Target sequence: MLKRKIIITIGATTMTAGTDTVTLDAPAYINADSYTMLPVRAIAESFGATVTWDAASKTVTVLSGQRIISMTIGSKTMYINGTPVAMNTAAAITSDRTFLPVRDLANALGISAINWTEASGTVTLN

Starting antibody Fv: VH: QVQLQQSGAELARPGASVKLSCKASGYTFTKYWMSWVKQRTGQGLEWIGENNAKTGIAYHNEKFRGKATLTADKSSSTAYVQLSSLTSEDSAVYFCARNTKEVMFIYWGQGTLVTVSA VL: DVLMTQTPLSLPVSLGDQASISCRSSQSLLNFNGNNNLEWYLQKPGQSPKLLIYKGSNRASGVPDRFSGSGSGTDFTLKISRVEAEDLGVYYCFQYFQPSLTFGGGTKLEIK

Backbone model:
């Protein structure tokens, strides 16, 4: 997996991935339960992961290095290499894109550093 | 027996809106997603989008965002697509179709013809 | 977007012939679980489409065994071992692996 610094601000139409500017199809947001929700594909692909979507089962699968992560829309359980991992809020579709809470997406991708800047509504992932 | 019964043909003028219905029976309406598929006369199939009546979540083909609004009424087990700002390019047959966890379009409605003419 | 290219656009046959229809995607449709997220549909004149094949190679319930789907990744084939009159119509492949979900352009199976 690529080592990159991701900077993404709530509501913004772009994010920073290392030195690259990435256009977002759907911005990060805060859901009704107050979790910060990040766009799965944009974040995962910025780390060099491969993302697939099975629209019949509503399941997103991410291959990141040796990790195979799966999540189903509306479920609070994701699977990392077949092992269930509980989430506090469900995987969701918003603006026709899949979203996960920031903590669970970071765990799925093996990202250990998460920083939140409240004044600007900005998440930094390393 | 699963049935998807669609509303009758529509004739509309450019700039108007129409709302098409698809009444489901023979299964638990909220358990599955309903898709809508467009077919212009003599042309191929286009997926418009789908929604789930239990959650209200919708998922669109980006081409149809703003054109098509997908809704559902749980009490009548009816899915709807509303087409706005009609043009002649919206003249088509519109199908509803239900998924399973393995198949996108296992059951189909009979189609509704929409004709947009000046 | 994933482009779905079907060939040929029109396939004239005699009854009893073998028919072969190609569908090529611009990206792999092979899921990590080993399934291909590709379906084949037949639309007879004046009718709604009907599912023939799902996950690239599985026949749907009630579909005769003269229909077979094969291929993986980017290249898929639908074969009809002996064409019957009821098989005439337009065949569509459909991918549901990547947004936006797309049909192929169709292949019309018709009598010579």
């Amino acid at each position: 997996m690529l080592k990159r610094k991701i900077i993404i601000t709530i509501g913004a139409t772009t994010m920073t991935a290392g030195t690259d500017t990435v256009t977002l199809d759907a911005p990060a947001y805060i859901n009704a339960d107050s979790y910060t929700m990040l766009p799965v594909r944009a974040i995962a692909e910025s780390f060099g992961a491969t993302v697939t979507w099975d629209a019949a089962s509503k399941t997103v699968t991410v291959l990141s290095g040796q990790r195979i992560i799966s999540m189903t829309i509306g479920s609070k359980t994701m699977y990392i290499n077949g092992t269930p991992v509980a989430m506090n809020t469900a995987a969701a579709i918003t603006s026709d894109r899949t979203f996960l809470p920031v903590r669970d997406l970071a765990n799925a991708l093996g990202i250990s550093a998460i920083n939140w800047t409240e004044a600007s509504g900005t998440v930094t992932l390393n | 027996q699963v049935q998807l019964q669609q509303s009758g043909a529509e004739l509309a003028r450019p700039g108007a809106s129409v709302k098409l219905s698809c009444k489901a029976s023979g299964y638990t309406f909220t358990k599955y997603w309903m898709s809508w598929v467009k077919q212009r006369t003599g042309q191929g199939l286009e997926w418009i989008g789908e929604n789930n009546a239990k959650t209200g979540i919708a998922y669109h083909n980006e081409k149809f965002r703003g054109k098509a609004t997908l809704t559902a009424d749980k009490s009548s087990s009816t899915a709807y697509v509303q087409l706005s700002s009609l043009t002649s390019e919206d003249s088509a047959v519109y199908f509803c179709a239900r998924n399973t966890k393995e198949v996108m379009f296992i059951y189909w409605g009979q189609g509704t013809l929409v004709t947009v003419s000046a | 977007d994933v482009l779905m290219t079907q060939t040929p656009l029109s396939l004239p046959v005699s009854l009893g012939d073998q028919a072969s229809i190609s569908c090529r995607s611009s990206q792999s449709l092979l899921n990590f679980n080993g399934n291909n997220n590709l379906e084949w549909y037949l639309q007879k004149p004046g009718q709604s489409p009907k599912l023939l094949i799902y996950k690239g190679s599985n026949r749907a319930s009630g579909v005769p065994d003269r229909f077979s789907g094969s291929g993986s990744g980017t290249d898929f084939t639908l074969k009809i071992s002996r064409v019957e009159a009821e098989d005439l119509g337009v065949y569509y492949c459909f991918q549901y692996f990547q947004p936006s979900l797309t049909f192929g352009g169709g292949t019309k199976l018709e009598i010579k």

The target is a copper amine oxidase-like N-terminal domain-containing protein from a bioreactor metagenome. The site runs along a strand containing Thr52, Trp53 and Asp54, through the Ala55–Ser57 loop to Lys58 and Thr61, and across to Ile93 and Asp96. Antibody residues are marked VH or VL, and unmarked residues belong to the target. Numbering is sequential along each chain. Every structure and outcome here is computed, and none is measured. Each round is compared with the template, the best design so far.

Round 1 makes VL Phe32Tyr/Phe97Thr. In CDR-L1, VL Phe32 rests against Thr52, Thr61 and Leu63, while VL Phe97 in CDR-L3 touches Thr52 and forms a backbone hydrogen bond with Trp53. Predicted affinity rises, and the pair enters the template. VL Tyr32 adds hydrogen bonds to Thr50 and Thr52, and VL Thr97 preserves its predecessor's contacts. Nearby, VL Asn37 now bonds to the Trp53 backbone and VL Lys55 forms a salt bridge with Asp54. Greater polarity may suit this threonine-rich strand, though neither substitution can be credited alone.

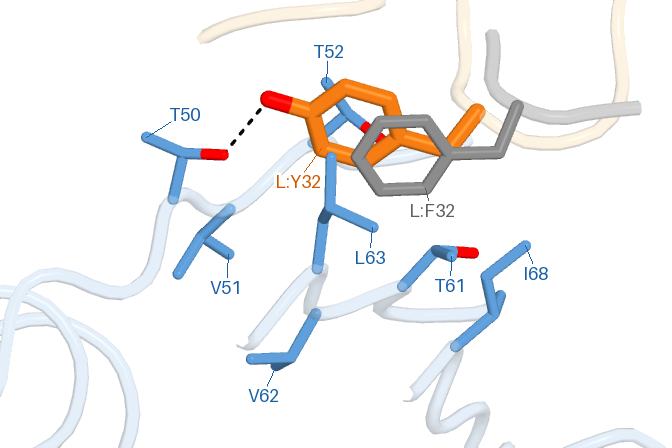
VL Phe32Tyr near Thr50, Thr52, Thr61 and Leu63, with the old side chain gray, the new one orange and target residues blue. Each close-up shows one of several predicted models, with close polar atoms joined by dashes; only those that persist from model to model count as bonds in the text.

Round 2 introduces VH Met104Gly and VL Thr97Leu. VH Met104 in CDR-H3 covers Ala55 and Ala56, and VL Thr97 lies along Thr52 and Trp53. Predicted binding is much weaker, and the variant cannot be placed reliably on the target. Glycine probably leaves the alanines uncovered, but the leucine may share the blame.

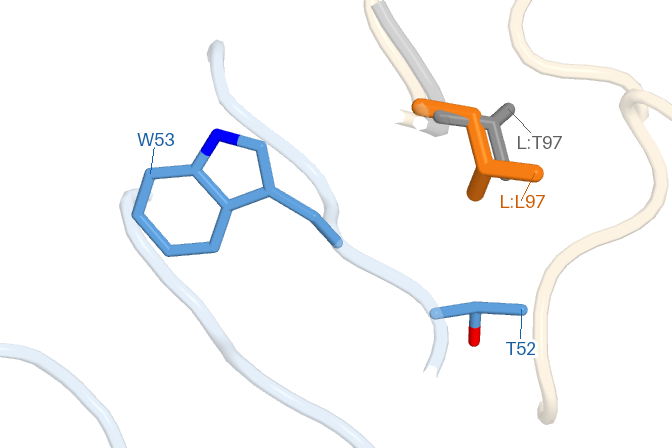
VL Thr97Leu, overlaid on the template's pose, beside Thr52 and Trp53.

Round 3 tests VL Asn37Asp, at the CDR-L1 residue bonded to the Trp53 backbone. This is predicted to weaken binding sharply, and no dependable binding geometry emerges. Aspartate has nearly the same shape as asparagine, but it cannot donate a hydrogen bond and brings negative charge near Asp54, either of which could explain the loss.

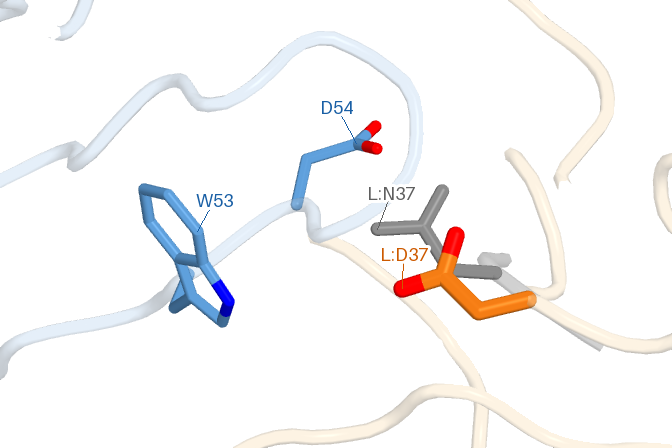
VL Asn37Asp next to Trp53 and Asp54.

In round 4, VH Lys101Glu reverses a charge in CDR-H3, where the lysine only grazes Asp54, Ala56 and Ser57. Predicted affinity is essentially unchanged, and the template stays. The glutamate makes the same faint contacts, suggesting that charge matters little here.

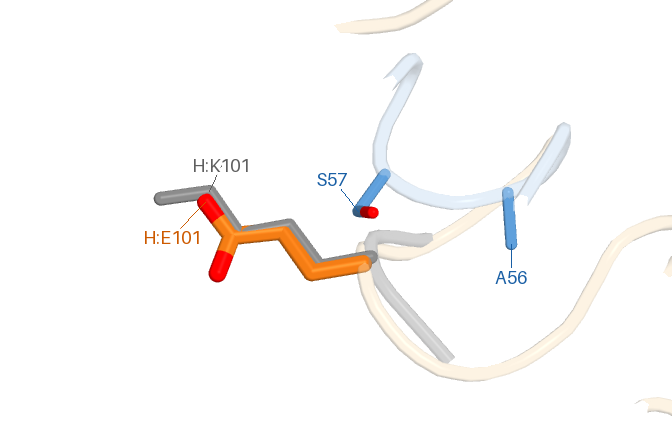
VH Lys101Glu near Ala56 and Ser57.

Round 5 alters CDR-H2 with VH Ala58Leu/Tyr59His. The alanine sits at the fringe of Ile93 and Asp96, whereas the tyrosine hydrogen-bonds to Trp53 and leans on Trp53, Ile93 and Asp96. Predicted affinity falls. The leucine remains peripheral, the histidine keeps only Asp96, and VH Glu62 comes close to that like-charged residue. Reduced packing and added repulsion may both contribute.

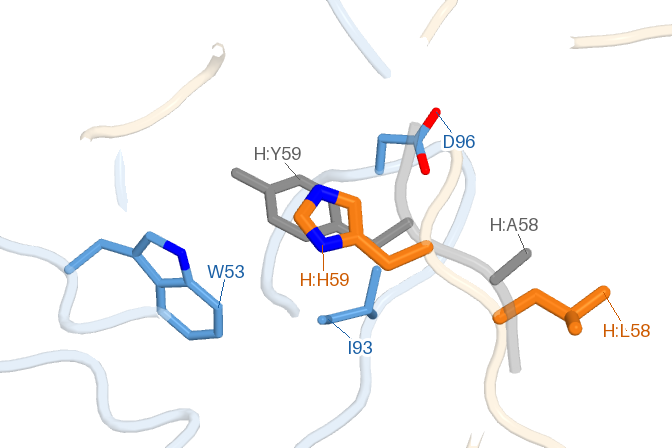
VH Ala58Leu/Tyr59His with Trp53, Ile93 and Asp96.

Round 6 makes VL Thr97Tyr on its own, replacing the threonine that touches Thr52 and pairs with the Trp53 backbone. The substitution is predicted to diminish binding. Tyrosine still meets Thr52, but the backbone bond disappears, as do the hydrogen bonds from VH Tyr59 to Trp53 and from VH His60 to Asp96. The large ring may shift how the whole Fv sits.

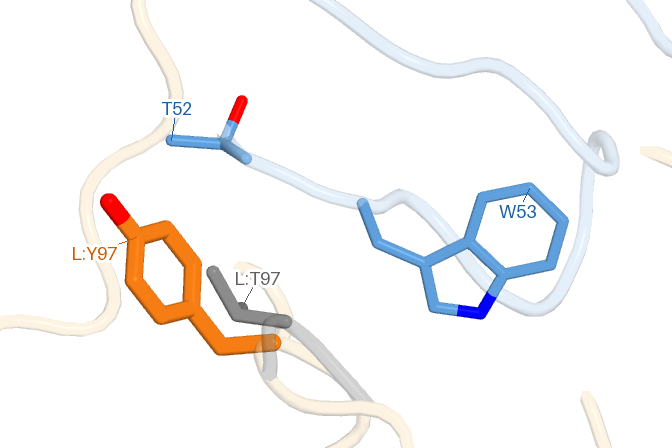
VL Thr97Tyr against Thr52 and Trp53.

Round 7 combines VH Thr100Lys with VL Pro99Ser. These residues only brush Ala56 and Arg41, respectively. Predicted binding is weaker. The lysine gains nothing, the serine has no lasting contact, and VH Tyr59 and VH His60 again lose their hydrogen bonds. The effect seems indirect, perhaps through altered CDR3 loop shapes.

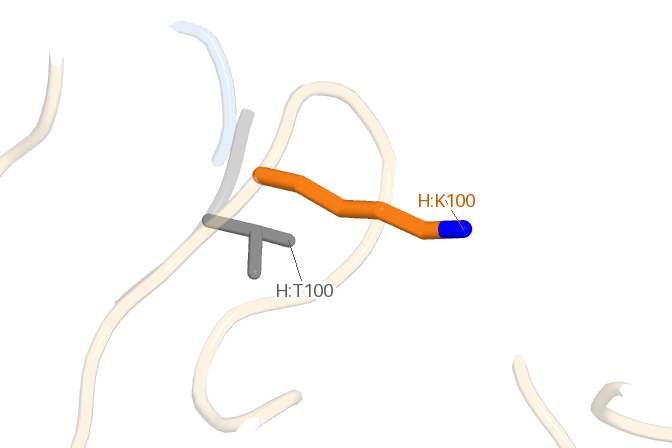
VH Thr100Lys, with no target residue close enough to be drawn.

Round 8 tries VH Tyr59Arg, removing the ring that contacts Trp53, Ile93 and Asp96. This is predicted to weaken binding. Arginine still lies against Trp53 and Ile93, but it drops the Trp53 hydrogen bond and forms no salt bridge with Asp96. It appears to surrender contacts without supplying anything in return.

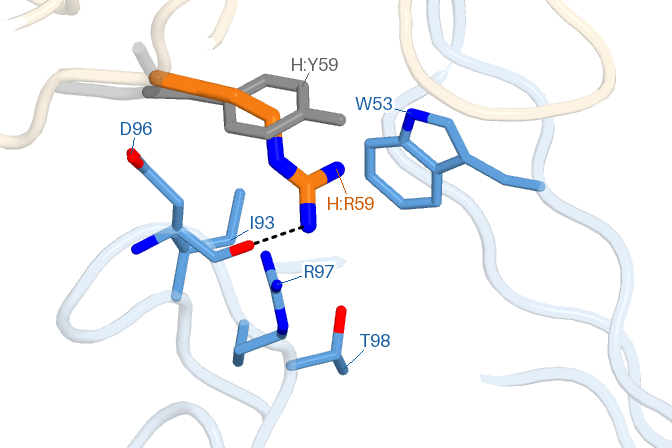
VH Tyr59Arg among Trp53, Ile93, Asp96 and Arg97.

In round 9, VH Glu102Leu replaces a CDR-H3 residue that skims Ala56. It is predicted to boost binding and joins the template. Leucine is just as marginal a contact, although VL Asn31 gains a hydrogen bond to Thr61. The local contacts do not explain the improvement, but an uncharged residue may be easier to accommodate beside the alanine loop.

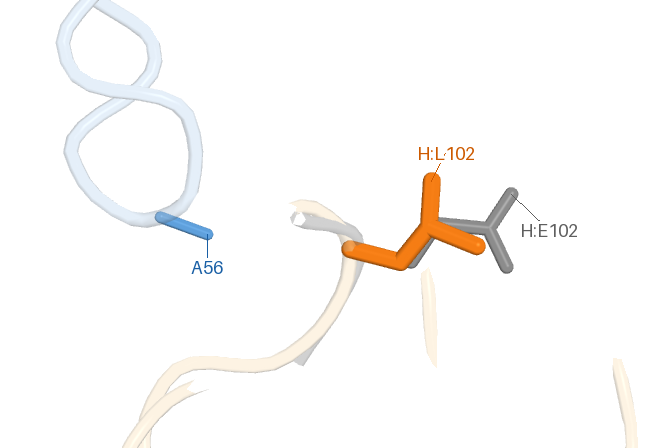
VH Glu102Leu near Ala56.

Round 10 makes VH Ile57Phe/Tyr59Asp. The isoleucine touches Ile93, and the tyrosine now contacts Trp53 and Asp96, still with its bond to Trp53. Predicted binding is stronger, so both substitutions are carried forward. VH Phe57 spreads across Ile73, Ala92 and Ile93, while VH Asp59 gives up the Trp53 bond and sits near the like charge of Asp96. Wider hydrophobic coverage plausibly outweighs those costs, but neither substitution is tested alone.

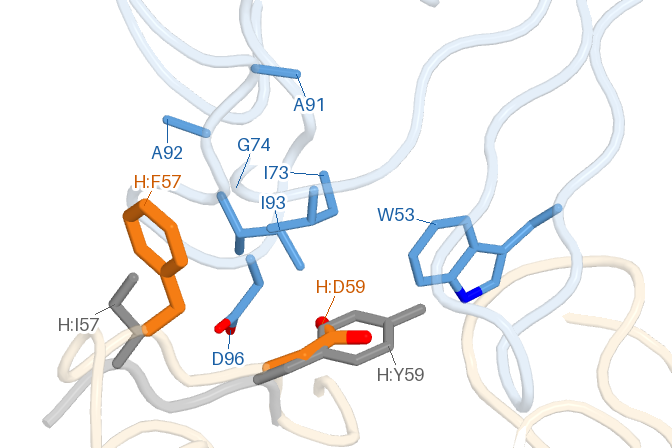
VH Ile57Phe/Tyr59Asp with Trp53, Ile73, Ala92, Ile93 and Asp96.

Round 11 turns to CDR-H1 with VH Trp33Phe, where the tryptophan spans Lys58 and Ile93. Predicted affinity falls steeply. Phenylalanine reaches only Lys58, and VL Gln98 loses its hydrogen bonds to Arg41 and the Val51 backbone. The smaller ring seems unable to bridge the two parts of the site.

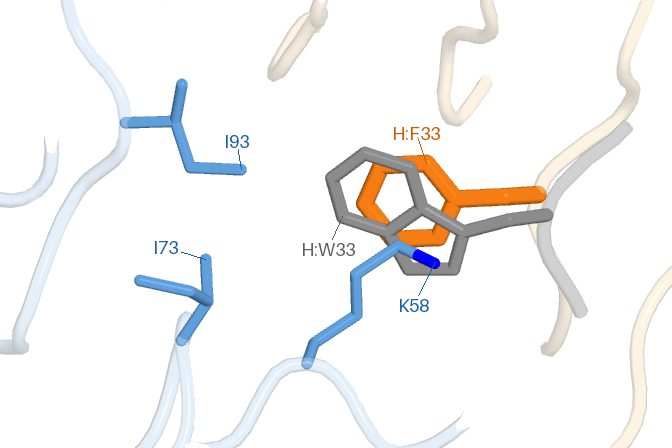
VH Trp33Phe near Lys58, Ile73 and Ile93.

Round 12 pairs VH Trp33Val with VL Pro99Asp, changing the same tryptophan and a proline on the outskirts of Arg41 and Arg97. The pair is predicted to diminish binding greatly, leaving the complex too uncertain to assign contacts. Valine is smaller still than phenylalanine, which fits the previous round, though losing the proline may add to the effect.

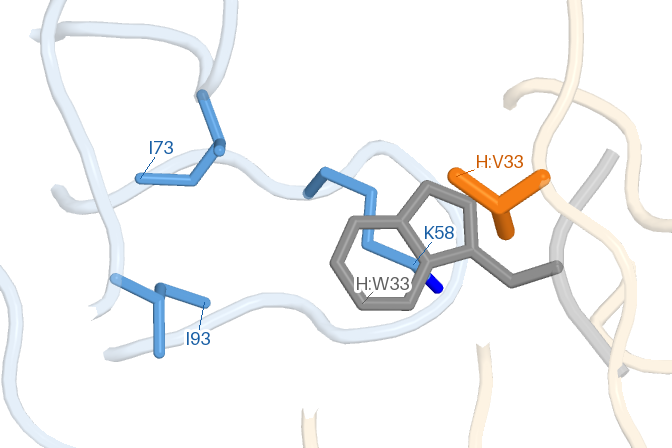
VH Trp33Val with Lys58, Ile73 and Ile93.

Round 13 makes VL Lys55Met, at the CDR-L2 lysine paired with Asp54. Predicted binding is far weaker. Methionine makes no consistent target contact, and the hydrogen bonds of VL Asn37 and VL Gln98 vanish too. Since methionine is similar in size, the missing positive charge is the likely cause.

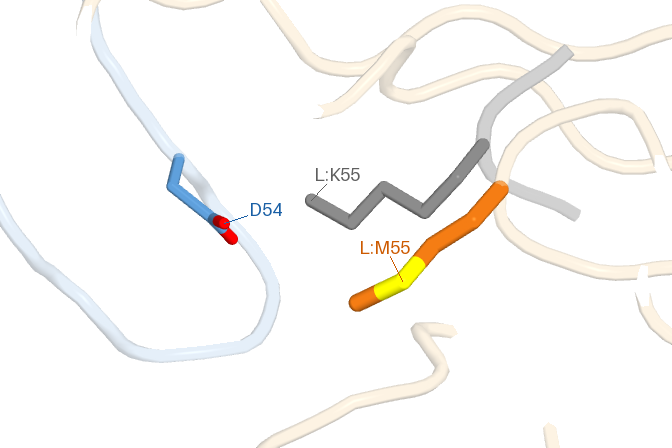
VL Lys55Met beside Asp54.

Round 14 revisits the bond to the Trp53 backbone with VL Asn37Ser. Predicted affinity drops. Serine scarcely meets Trp53 or Asp54, and both VL Asn31 and VL Thr97 lose contacts with Thr52. Together with the aspartate result, this suggests that the position needs a hydrogen-bond donor with asparagine's reach.

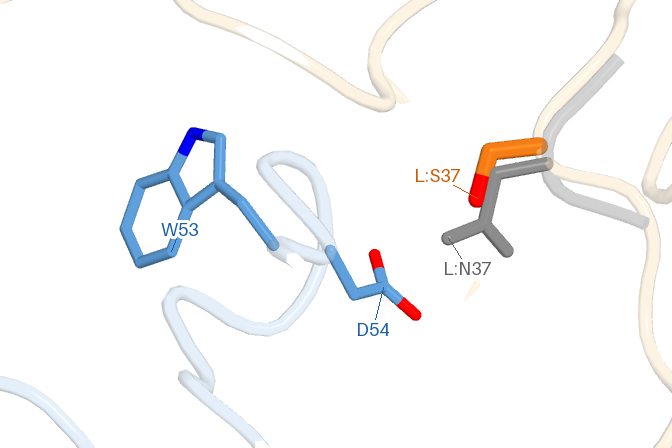
VL Asn37Ser near Trp53 and Asp54.

Round 15 introduces VH Leu102Lys and VL Tyr32Arg. The leucine lies at the edge of Ala56, and the tyrosine by now rests only on Thr61. The combination is predicted to weaken binding. Lysine stays peripheral, while arginine trades Thr61 for Leu63. Charge may suit neither of these uncharged surfaces, but the effects cannot be separated.

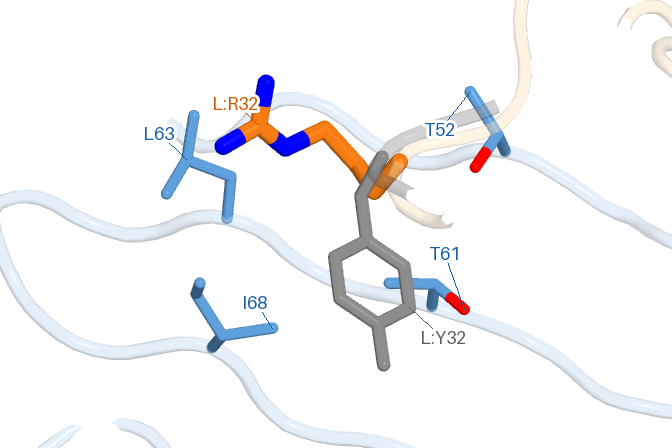
VL Tyr32Arg among Thr52, Thr61, Leu63 and Ile68.

The best design is the template from round 10, carrying VH Ile57Phe/Tyr59Asp/Glu102Leu and VL Phe32Tyr/Phe97Thr. Its predicted binding is far stronger than that of the starting Fv, with moderate confidence in the modelled interface.

Final sequence: VH: QVQLQQSGAELARPGASVKLSCKASGYTFTKYWMSWVKQRTGQGLEWIGENNAKTGFADHNEKFRGKATLTADKSSSTAYVQLSSLTSEDSAVYFCARNTKLVMFIYWGQGTLVTVSA VL: DVLMTQTPLSLPVSLGDQASISCRSSQSLLNYNGNNNLEWYLQKPGQSPKLLIYKGSNRASGVPDRFSGSGSGTDFTLKISRVEAEDLGVYYCFQYTQPSLTFGGGTKLEIK

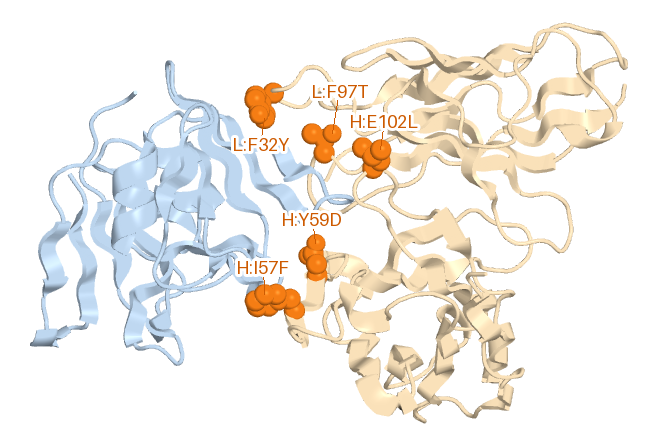
The final complex, with the target pale blue, the Fv pale orange and side chains that differ from the start as orange spheres.

Against this target, the predictions most clearly favor a large tryptophan at VH 33 spanning Lys58 and Ile93, a positive charge at VL 55 facing Asp54, and an amide at VL 37 bonded to the Trp53 backbone. They also prefer threonine to tyrosine at VL 97 and leucine to glutamate at VH 102. Evidence from paired substitutions supports an aromatic ring at VH 57 over Ile73, Ala92 and Ile93, tyrosine at VL 32, and methionine at VH 104 over the alanine loop. The salt bridges from VH Glu50 to Lys58 and VH Arg65 to Asp96 appear in both the starting and final models but go untested. The changes to avoid are shrinking VH Trp33, neutralizing VL Lys55, making VL Asn37 shorter or acidic, and replacing VH Tyr59 without compensating contacts nearby.